# Shaping a minibinder for a GSKIP domain-containing protein

A tryptophan sits almost at the C-terminal end of the target sequence, from a GSKIP domain-containing protein of Mucoromycotina. Its broad indole ring belongs to a largely helical site that mixes hydrophobic and charged side chains.

Target sequence: MRFGSLSAELDAITREFDYGIVPGSATVFVKDEVNCIGRLDLTLLEGVMIVLEVTDQGYKVTSCSPLCNVDPALSTAQTVQAHLEAPFESMENLLMTISPMFRARFQQALYDKLQSVQAQQQLDTPLFDTTASNDHNPFDELNHWMN

Starting minibinder, 94 residues: SPAEEEREAQRLYEGLPEHSQEIVDMMMPAFGLLVGLAAAGQLRQAAALARVITEILKHFRERNAHLYEVIRQKAQEYNRELMAIIREVRRRAQ

Folding the sequences together gives this model.
């Protein structure tokens, strides 16, 4: 769906979401650039292995294998089963929908990013070093993205 | 009108899945803090927070346009207040 390169997209997926899945578990096993079909597997923190398909039509789960017969693997596997073959517009939204532990990790990462401002306050960096051209003014940049 | 804007933003918010609503709920206090920092004259800290919020908005614009739009609409009043403060700061510096 969003194309520069399928290979670049798949590589980005394997790095971008590592914090919210079993670390290192995202593995690409199909890169068909001619037909624009990518496939990868990964393991959710709940202990559920899923196979994903990435195409120009979006992102979907094509199979689901709980790794044990207890919660949270069982309940999350049921959620994944309910969404099999359902297309998502982004990997992030897919993972947010099926994985409560991914949701928790995403929210923590977002919170940490917002809190990083307080840590930067301790660095004693002068604001006037950021008085570069109006092209670099953070208030004008934010206003652009708000309008 | 501001009241009509808020009602429309709330309707859009209510149409989001719960996990997206939770993200909106996290972002609104960040906008409130941004305005508060600017109003208190803490422009260095406000600028740093504005950069982080912008990064987050850019992220959602690419990955979850509906969520981005809800954040944008619910934060409109905060943004208008922020820009009024910044315009006044710029006027006094002339």
């Amino acid at each position: 769906m969003r194309f520069g390169s399928l290979s670049a997209e798949l590589d980005a997926i394997t790095r971008e979401f590592d914090y919210g899945i079993v670390p290192g578990s995202a593995t690409v096993f199909v890169k068909d650039e001619v037909n624009c079909i990518g496939r990868l597997d990964l393991t959710l923190l709940e202990g559920v292995m899923i196979v994903l398909e990435v195409t120009d039509q979006g992102y979907k789960v094509t199979s689901c294998s709980p790794l044990c017969n207890v919660d949270p693997a069982l309940s999350t596997a049921q959620t994944v089963q309910a969404h099999l073959e359902a297309p998502f517009e982004s990997m992030e939204n897919l993972l947010m929908t099926i994985s409560p532990m991914f949701r928790a990790r995403f929210q923590q990462a977002l919170y940490d990013k917002l809190q990083s401002v307080q840590a930067q306050q301790q660095l004693d960096t002068p604001l006037f070093d950021t008085t570069a051209s109006n092209d670099h003014n953070p208030f004008d940049e934010l206003n652009h993205w708000m309008n | 009108s501001p009241a009509e804007e808020e009602r429309e933003a709330q309707r859009l918010y209510e149409g989001l899945p719960e996990h997206s609503q939770e993200i909106v709920d996290m972002m609104m206090p960040a906008f409130g803090l941004l305005v508060g920092l600017a109003a208190a004259g803490q422009l260095r800290q406000a600028a740093a927070l504005a950069r982080v919020i912008t990064e987050i908005l850019k992220h959602f614009r690419e990955r979850n346009a509906h969520l981005y739009e809800v954040i944008r609409q619910k934060a409109q009043e905060y943004n208008r207040e922020l820009m009024a403060i910044i315009r006044e700061v710029r006027r006094r510096a002339q």

That tryptophan is the target's W145. Below, target residues are labelled as such, and all other residues and all changes belong to the binder. Every structure and binding outcome here comes from computational prediction, and none has been measured. Each trial modifies the best design so far and is compared with it, and its changes carry forward only where stated.

## Trial 1: M26N, L49M, T54I, Y68N

What happens when M26N and Y68N introduce small amides while L49M and T54I alter helix 3?

Result: The combination is expected to reduce affinity. In helix 2, M26 lies against target Q107, L110, Y111 and L114, whereas asparagine only hydrogen-bonds to target Q107. Y68N gives up a hydrogen bond to the backbone of target W145. These losses may outweigh the added reach of I54 to target P138 and L142.

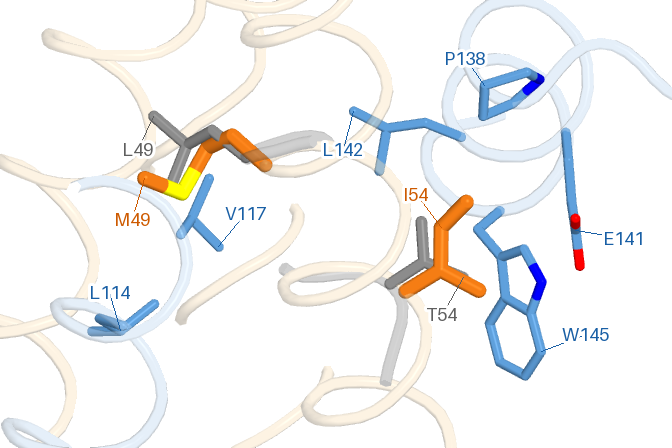
T54I and L49M are shown near target V117, P138, L142 and W145, with old side chains gray, new ones orange and target residues blue. Only one of the repeated predictions is pictured each time, with dashes for its possible hydrogen bonds; a bond that most other predictions lack is treated as absent in the text.

## Trial 2: I23V, A30V, R44M

How does the binder respond to I23V and A30V in helix 2, with R44M in helix 3?

Result: It is expected to be a weaker binder. I23 rests on target F106, which the shorter valine only grazes. V30 keeps alanine's contact with target L114, and M44 finds target L123. Looser hydrophobic packing at position 23 is a plausible cause.

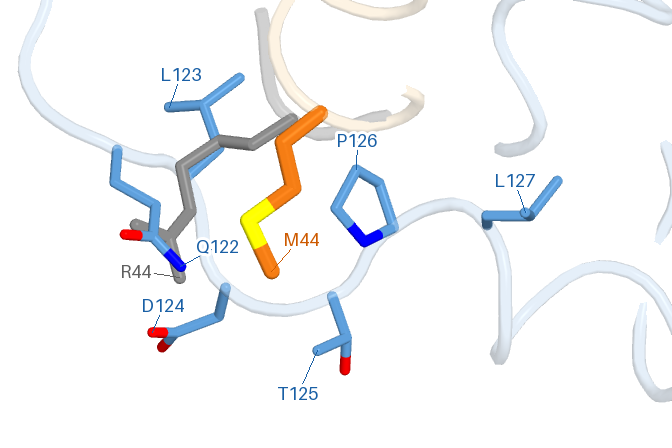
R44M is shown beside target residues Q122 through L127.

## Trial 3: T54K, R61K, N79Q

What follows from two lysines, T54K and R61K, and a longer amide, N79Q?

Result: A predicted loss. The binder shifts on the target. K54 leaves target E141 despite their opposite charges, K61 loses arginine's contact with target W145, and Q79 in helix 4 lacks asparagine's hydrogen bond to target N143. A46 and A47 also part from target F139, so the disturbance spreads beyond the changed positions.

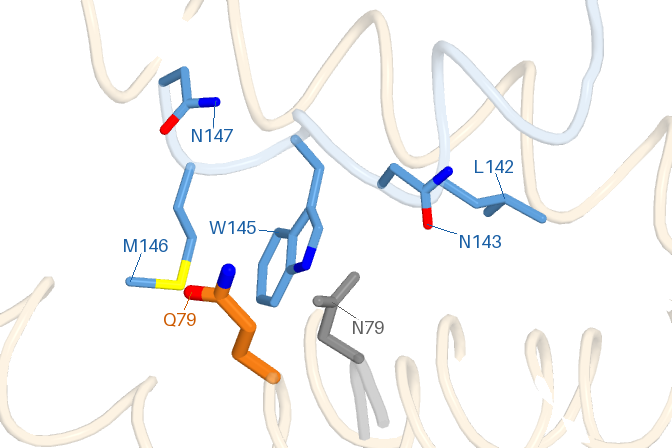
N79Q appears with target N143, W145 and M146.

## Trial 4: E22Q, M27L, T54F, E55D

Where does an aromatic ring, T54F, lead when joined by E22Q, M27L and E55D?

Result: These changes are predicted to be damaging. E55 forms a salt bridge with target K113, but aspartate, one carbon shorter, hardly reaches it, which may explain the outcome. F54 touches target E141 and W145 as threonine does, Q22 keeps the hydrogen bond to target Q107, and L27 settles against target L114.

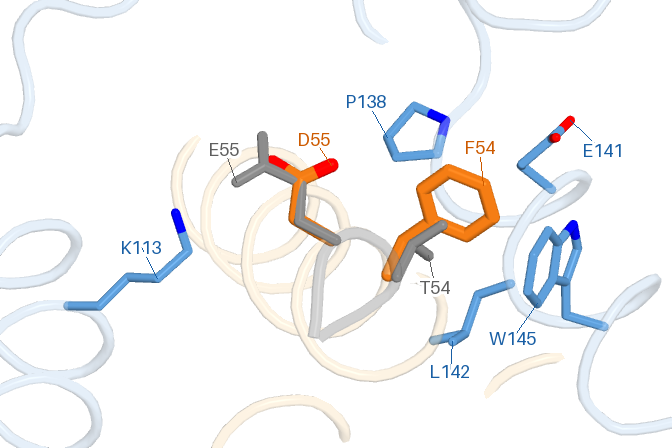
T54F and E55D are drawn with target K113, E141 and W145.

## Trial 5: E22Q, A47R, L49I, R72K

What if the small-to-large A47R accompanies the conservative E22Q, L49I and R72K?

Result: The set is predicted to be tolerated, with affinity about unchanged. Most partnerships survive: Q22 with target Q107, R47 with target P138 and F139, and I49 with target V117. K72 still touches target M146, though without arginine's hydrogen bond to its backbone.

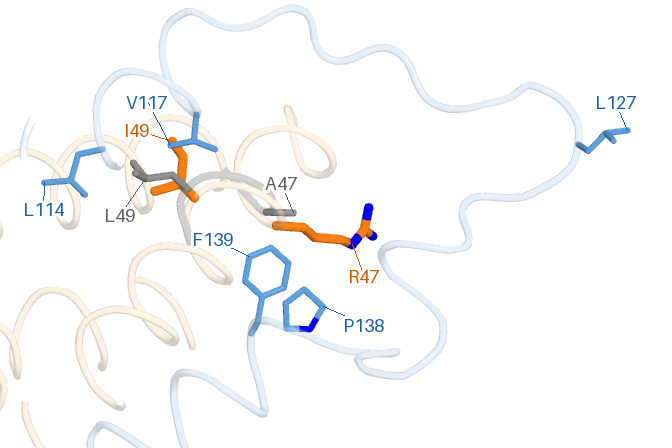
A47R and L49I are shown with target V117, P138 and F139.

## Trial 6: L43V, R44W, R51Q, H59Y

How does helix 3 take L43V, R44W, R51Q and H59Y together?

Result: Expected affinity stays about level. W44 spreads over target P126, L127 and F128, a stretch arginine only brushes, and V43 meets target F139. Y59 preserves histidine's hydrogen bond to target E92 and adds target F106, while Q51 largely lets go of target P138. Extra contacts evidently need not bring a predicted gain.

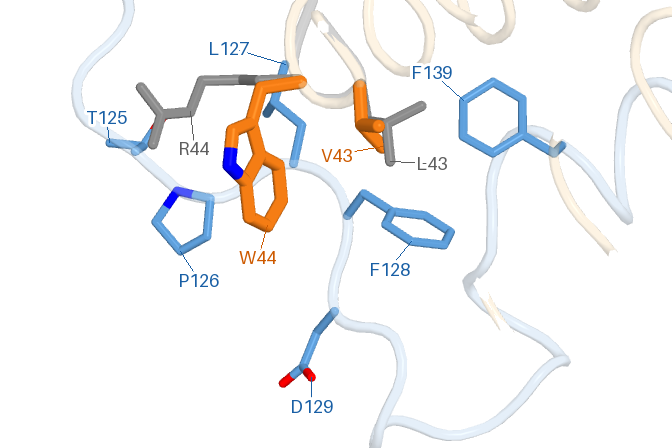
R44W and L43V appear near target P126, L127, F128 and F139.

## Trial 7: E22P, Q76H, L82Y

What comes of E22P in helix 2, with Q76H and L82Y in helix 4?

Result: Neither a gain nor a loss is predicted. P22 drops the hydrogen bond to target Q107, and H76 the one to the backbone of target M146. Y82 retains leucine's contact with target F139 and adds hydrogen bonds to the backbone of target F139 and N143, possibly compensating.

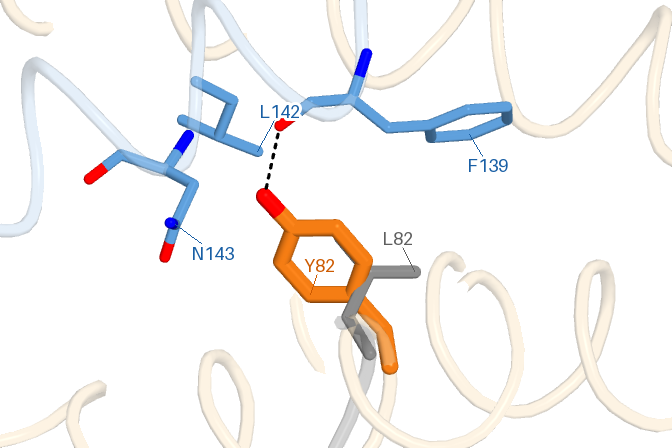
L82Y is drawn with target F139, L142 and N143.

## Trial 8: M26W, F31V, I56Y

What does redistributing hydrophobic bulk through M26W, F31V and I56Y do?

Result: It is expected to reduce affinity sharply. W26 abandons target Y111 and L114 and reaches toward target M96, R103 and F106. Y56 also loses target L114, and V31 lacks phenylalanine's contact with target M146. These hydrophobic surfaces seem to demand matching shape as well as oily chemistry.

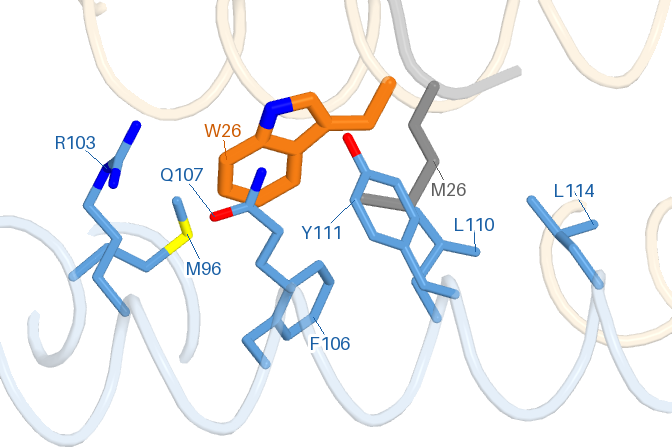
M26W is shown among target M96, F106, L110, Y111 and L114.

## Trial 9: H19D, M26V, A48G, L82F

How do three smaller residues, H19D, M26V and A48G, fare alongside L82F?

Result: The design is expected to be a much weaker binder. V26 keeps only target L110 from methionine's broad footprint, and D19 holds target M96 but loses target R103. G48 and F82 have the same partners as their predecessors, so suspicion falls on the thinner packing of helix 2.

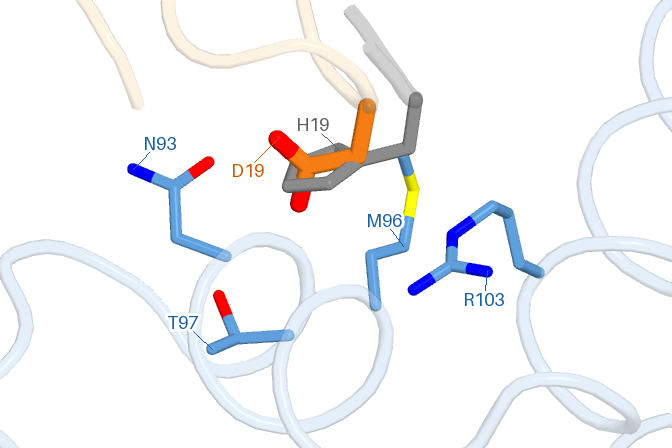
H19D appears with target N93, M96, T97 and R103.

## Trial 10: L34Y, Q45Y, T54M, H59N

What is the effect of two tyrosines, L34Y and Q45Y, with T54M and H59N?

Result: The predicted loss is large. Y34 closes on target F139 and L142, Y45 meets target Q121, and M54 adds target L142. But N59 forfeits histidine's hydrogen bond and packing with target E92, and K58 comes off target W145. Since Y59 keeps that bond in a tolerated set, its loss may matter.

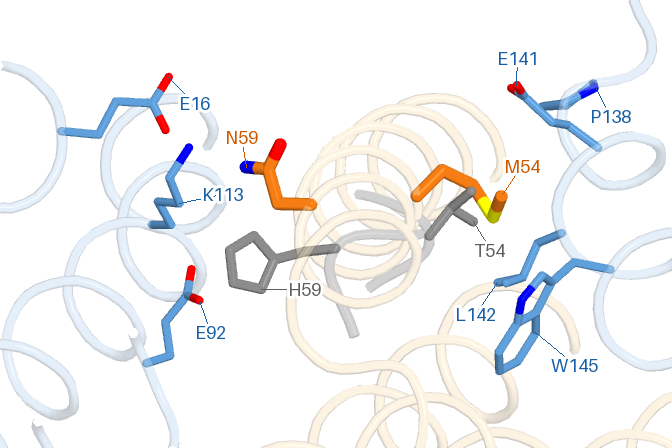
T54M and H59N are drawn with target E92, K113, L142 and W145.

## Trial 11: L49F, L82K, R90K

Where do L49F, L82K and R90K leave the design?

Result: They are predicted to be severely damaging. The binder cannot be placed reliably, so its new contacts are unknown. Beforehand, L49 touches target V117, L82 touches target F139, and R90 bonds with target N137 and D140. A charge at position 82 may suit its hydrophobic setting poorly, but that is conjecture.

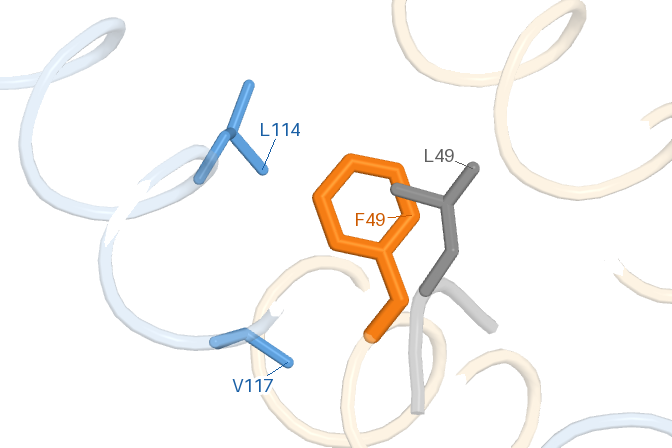
L49F is shown with target L114 and V117.

## Trial 12: Y68V, R72M, M83Y

What happens when helix 4 receives Y68V, R72M and M83Y?

Result: Weaker binding is expected. Y68 and R72 hydrogen-bond to the backbone of target W145 and M146, respectively. Valine and methionine stay in contact but lack the polar groups for those bonds, a likely cost. M83Y also gives up target F139 while keeping target N143.

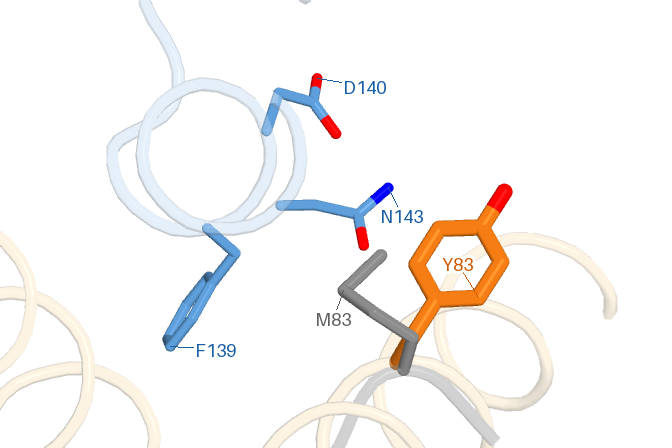
M83Y appears beside target F139, D140 and N143.

## Trial 13: L33R, L43M, T54I

How does T54I fare in the company of L33R and L43M?

Result: The trio is expected to enhance affinity, and all three changes carry forward. Where threonine touches target E141 and W145, isoleucine lies against target P138, E141 and L142, a plausible hydrophobic match. R33 and M43 only skim the target. Elsewhere, F31 gains target L142 and N64 hydrogen-bonds to target N93. T54I also features in the predicted loss of trial 1, so context matters and no single change earns the credit.

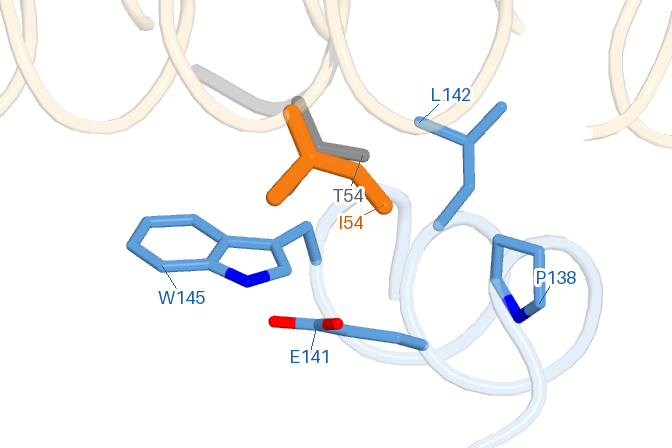
T54I is drawn with target P138, E141, L142 and W145.

## Trial 14: A47L, R61F, R63F, Q76S

What if two arginines become aromatic, R61F and R63F, along with A47L and Q76S?

Result: A loss is predicted against the best design so far. F63 keeps a backbone hydrogen bond to target S90 but cannot form arginine's salt bridge with target E16. F61 loses target W145, S76 loses target M146, and H59 separates from target E92. The contact L47 adds with target P138 apparently cannot offset this.

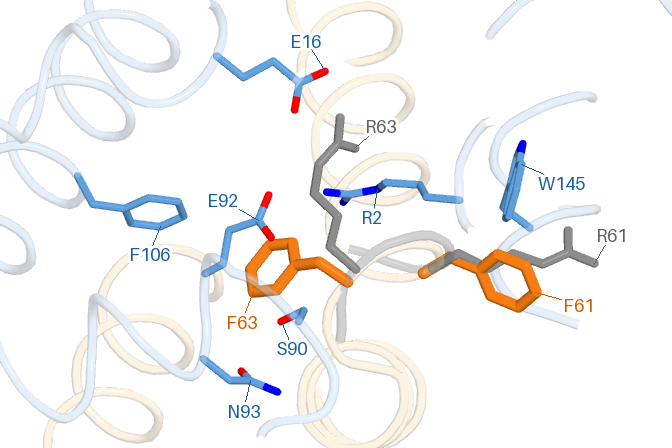
R63F and R61F are shown with target R2, E16, S90 and W145.

## Trial 15: R51L, N64H, I71V, R72N

What does the loop change N64H bring, together with R51L, I71V and R72N?

Result: Affinity is expected to fall. H64 moves the loop's hydrogen bond from target N93 to target E92, L51 stays on target P138, and V71 loses a marginal contact. N72 lacks arginine's bond to the backbone of target M146, but so does the tolerated K72 of trial 5. The contacts single out no cause.

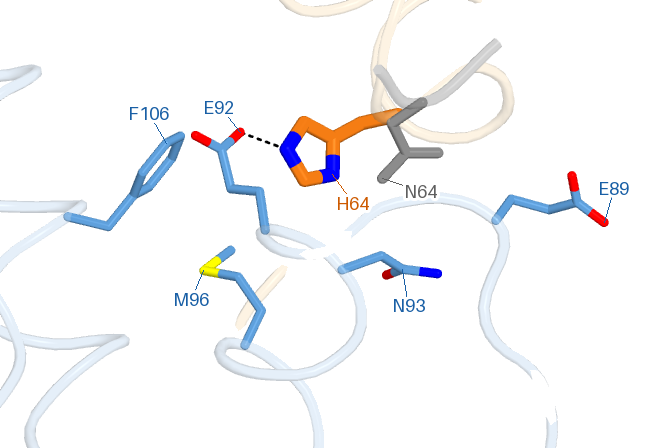
N64H appears near target E89, E92 and N93.

## Trial 16: H19Y, R61K, V89A

How do H19Y, R61K and V89A compare with the best design so far?

Result: They are predicted to be about neutral. Y19 keeps histidine's contacts with target M96 and R103 and adds a hydrogen bond to target T97, while I56 slips off target K113. K61 rests on target W145 as arginine does, and position 89 has no lasting contact either way.

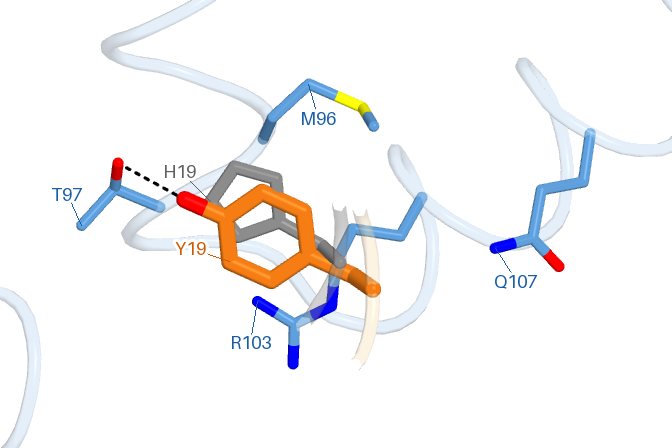
H19Y is drawn with target M96, T97, R103 and Q107.

## Trial 17: H19Y, S20L, P29D, R61K

What if H19Y and R61K come with S20L and P29D instead?

Result: This set is predicted to be advantageous, and it is kept. Y19 retains target M96 and R103 and gains a backbone hydrogen bond with target Q107. K61 stays on target W145, L20 brushes target M96, and D29 makes no lasting contact, while M26 loses target Q107 and L114. Comparison with trial 16 points to S20L, P29D or retaining V89, though the contacts explain little. Removing a proline might steady helix 2.

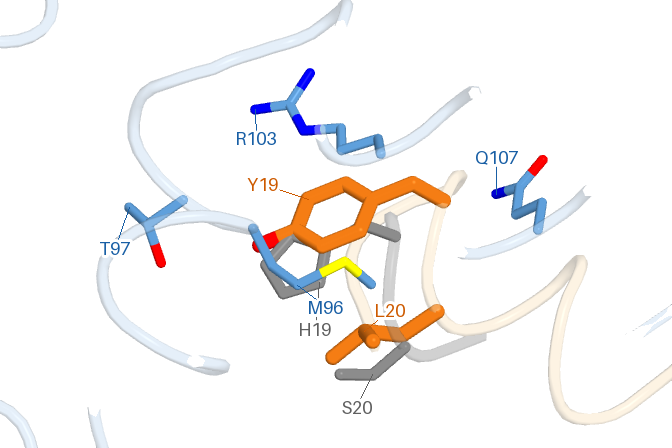
H19Y and S20L are shown with target M96, T97, R103 and Q107.

## The resulting design

The overall best comes from trial 17 and carries H19Y, S20L, P29D, L33R, L43M, T54I and R61K. Its interface is confidently modelled, and it is expected to be a far stronger binder than the starting design.

Final sequence: SPAEEEREAQRLYEGLPEYLQEIVDMMMDAFGRLVGLAAAGQMRQAAALARVIIEILKHFKERNAHLYEVIRQKAQEYNRELMAIIREVRRRAQ

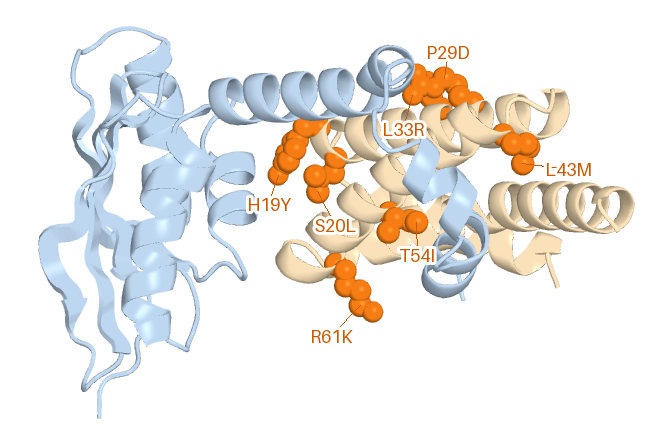
The whole final complex shows the target in pale blue and the binder in pale orange, with side chains that differ from the start as orange spheres.

## What this target wants from a binder

The predictions favor fitted hydrophobic side chains on two surfaces. I23, M26, A30, L49, V52, I56 and F60 cover the target from F106 to V117. Flexible methionine appears to suit position 26, since every replacement tried loses target Y111 and belongs to a predicted loss. On the second surface, F31 and I54 meet target L142, while helix 3 alanines, L82, M83 and I86 surround target F139.

Around these surfaces, the predictions favor polar groups with enough reach: an acid at 55 for target K113, bases at 58, 63 and 90 for target E141, E16 and D140, a hydrogen-bonding ring at 59 for target E92, and tyrosine at 68 for the backbone of target W145.

Because the changes come in groups, the cautions are inferences. The predictions argue against shrinking positions 23, 31 or 55, replacing M26, enlarging 56, charging 82, or stripping the polar groups from 63, 68 and 72. Positions 22 and 47 appear more forgiving, and added contacts seldom seem to repay the loss of established ones.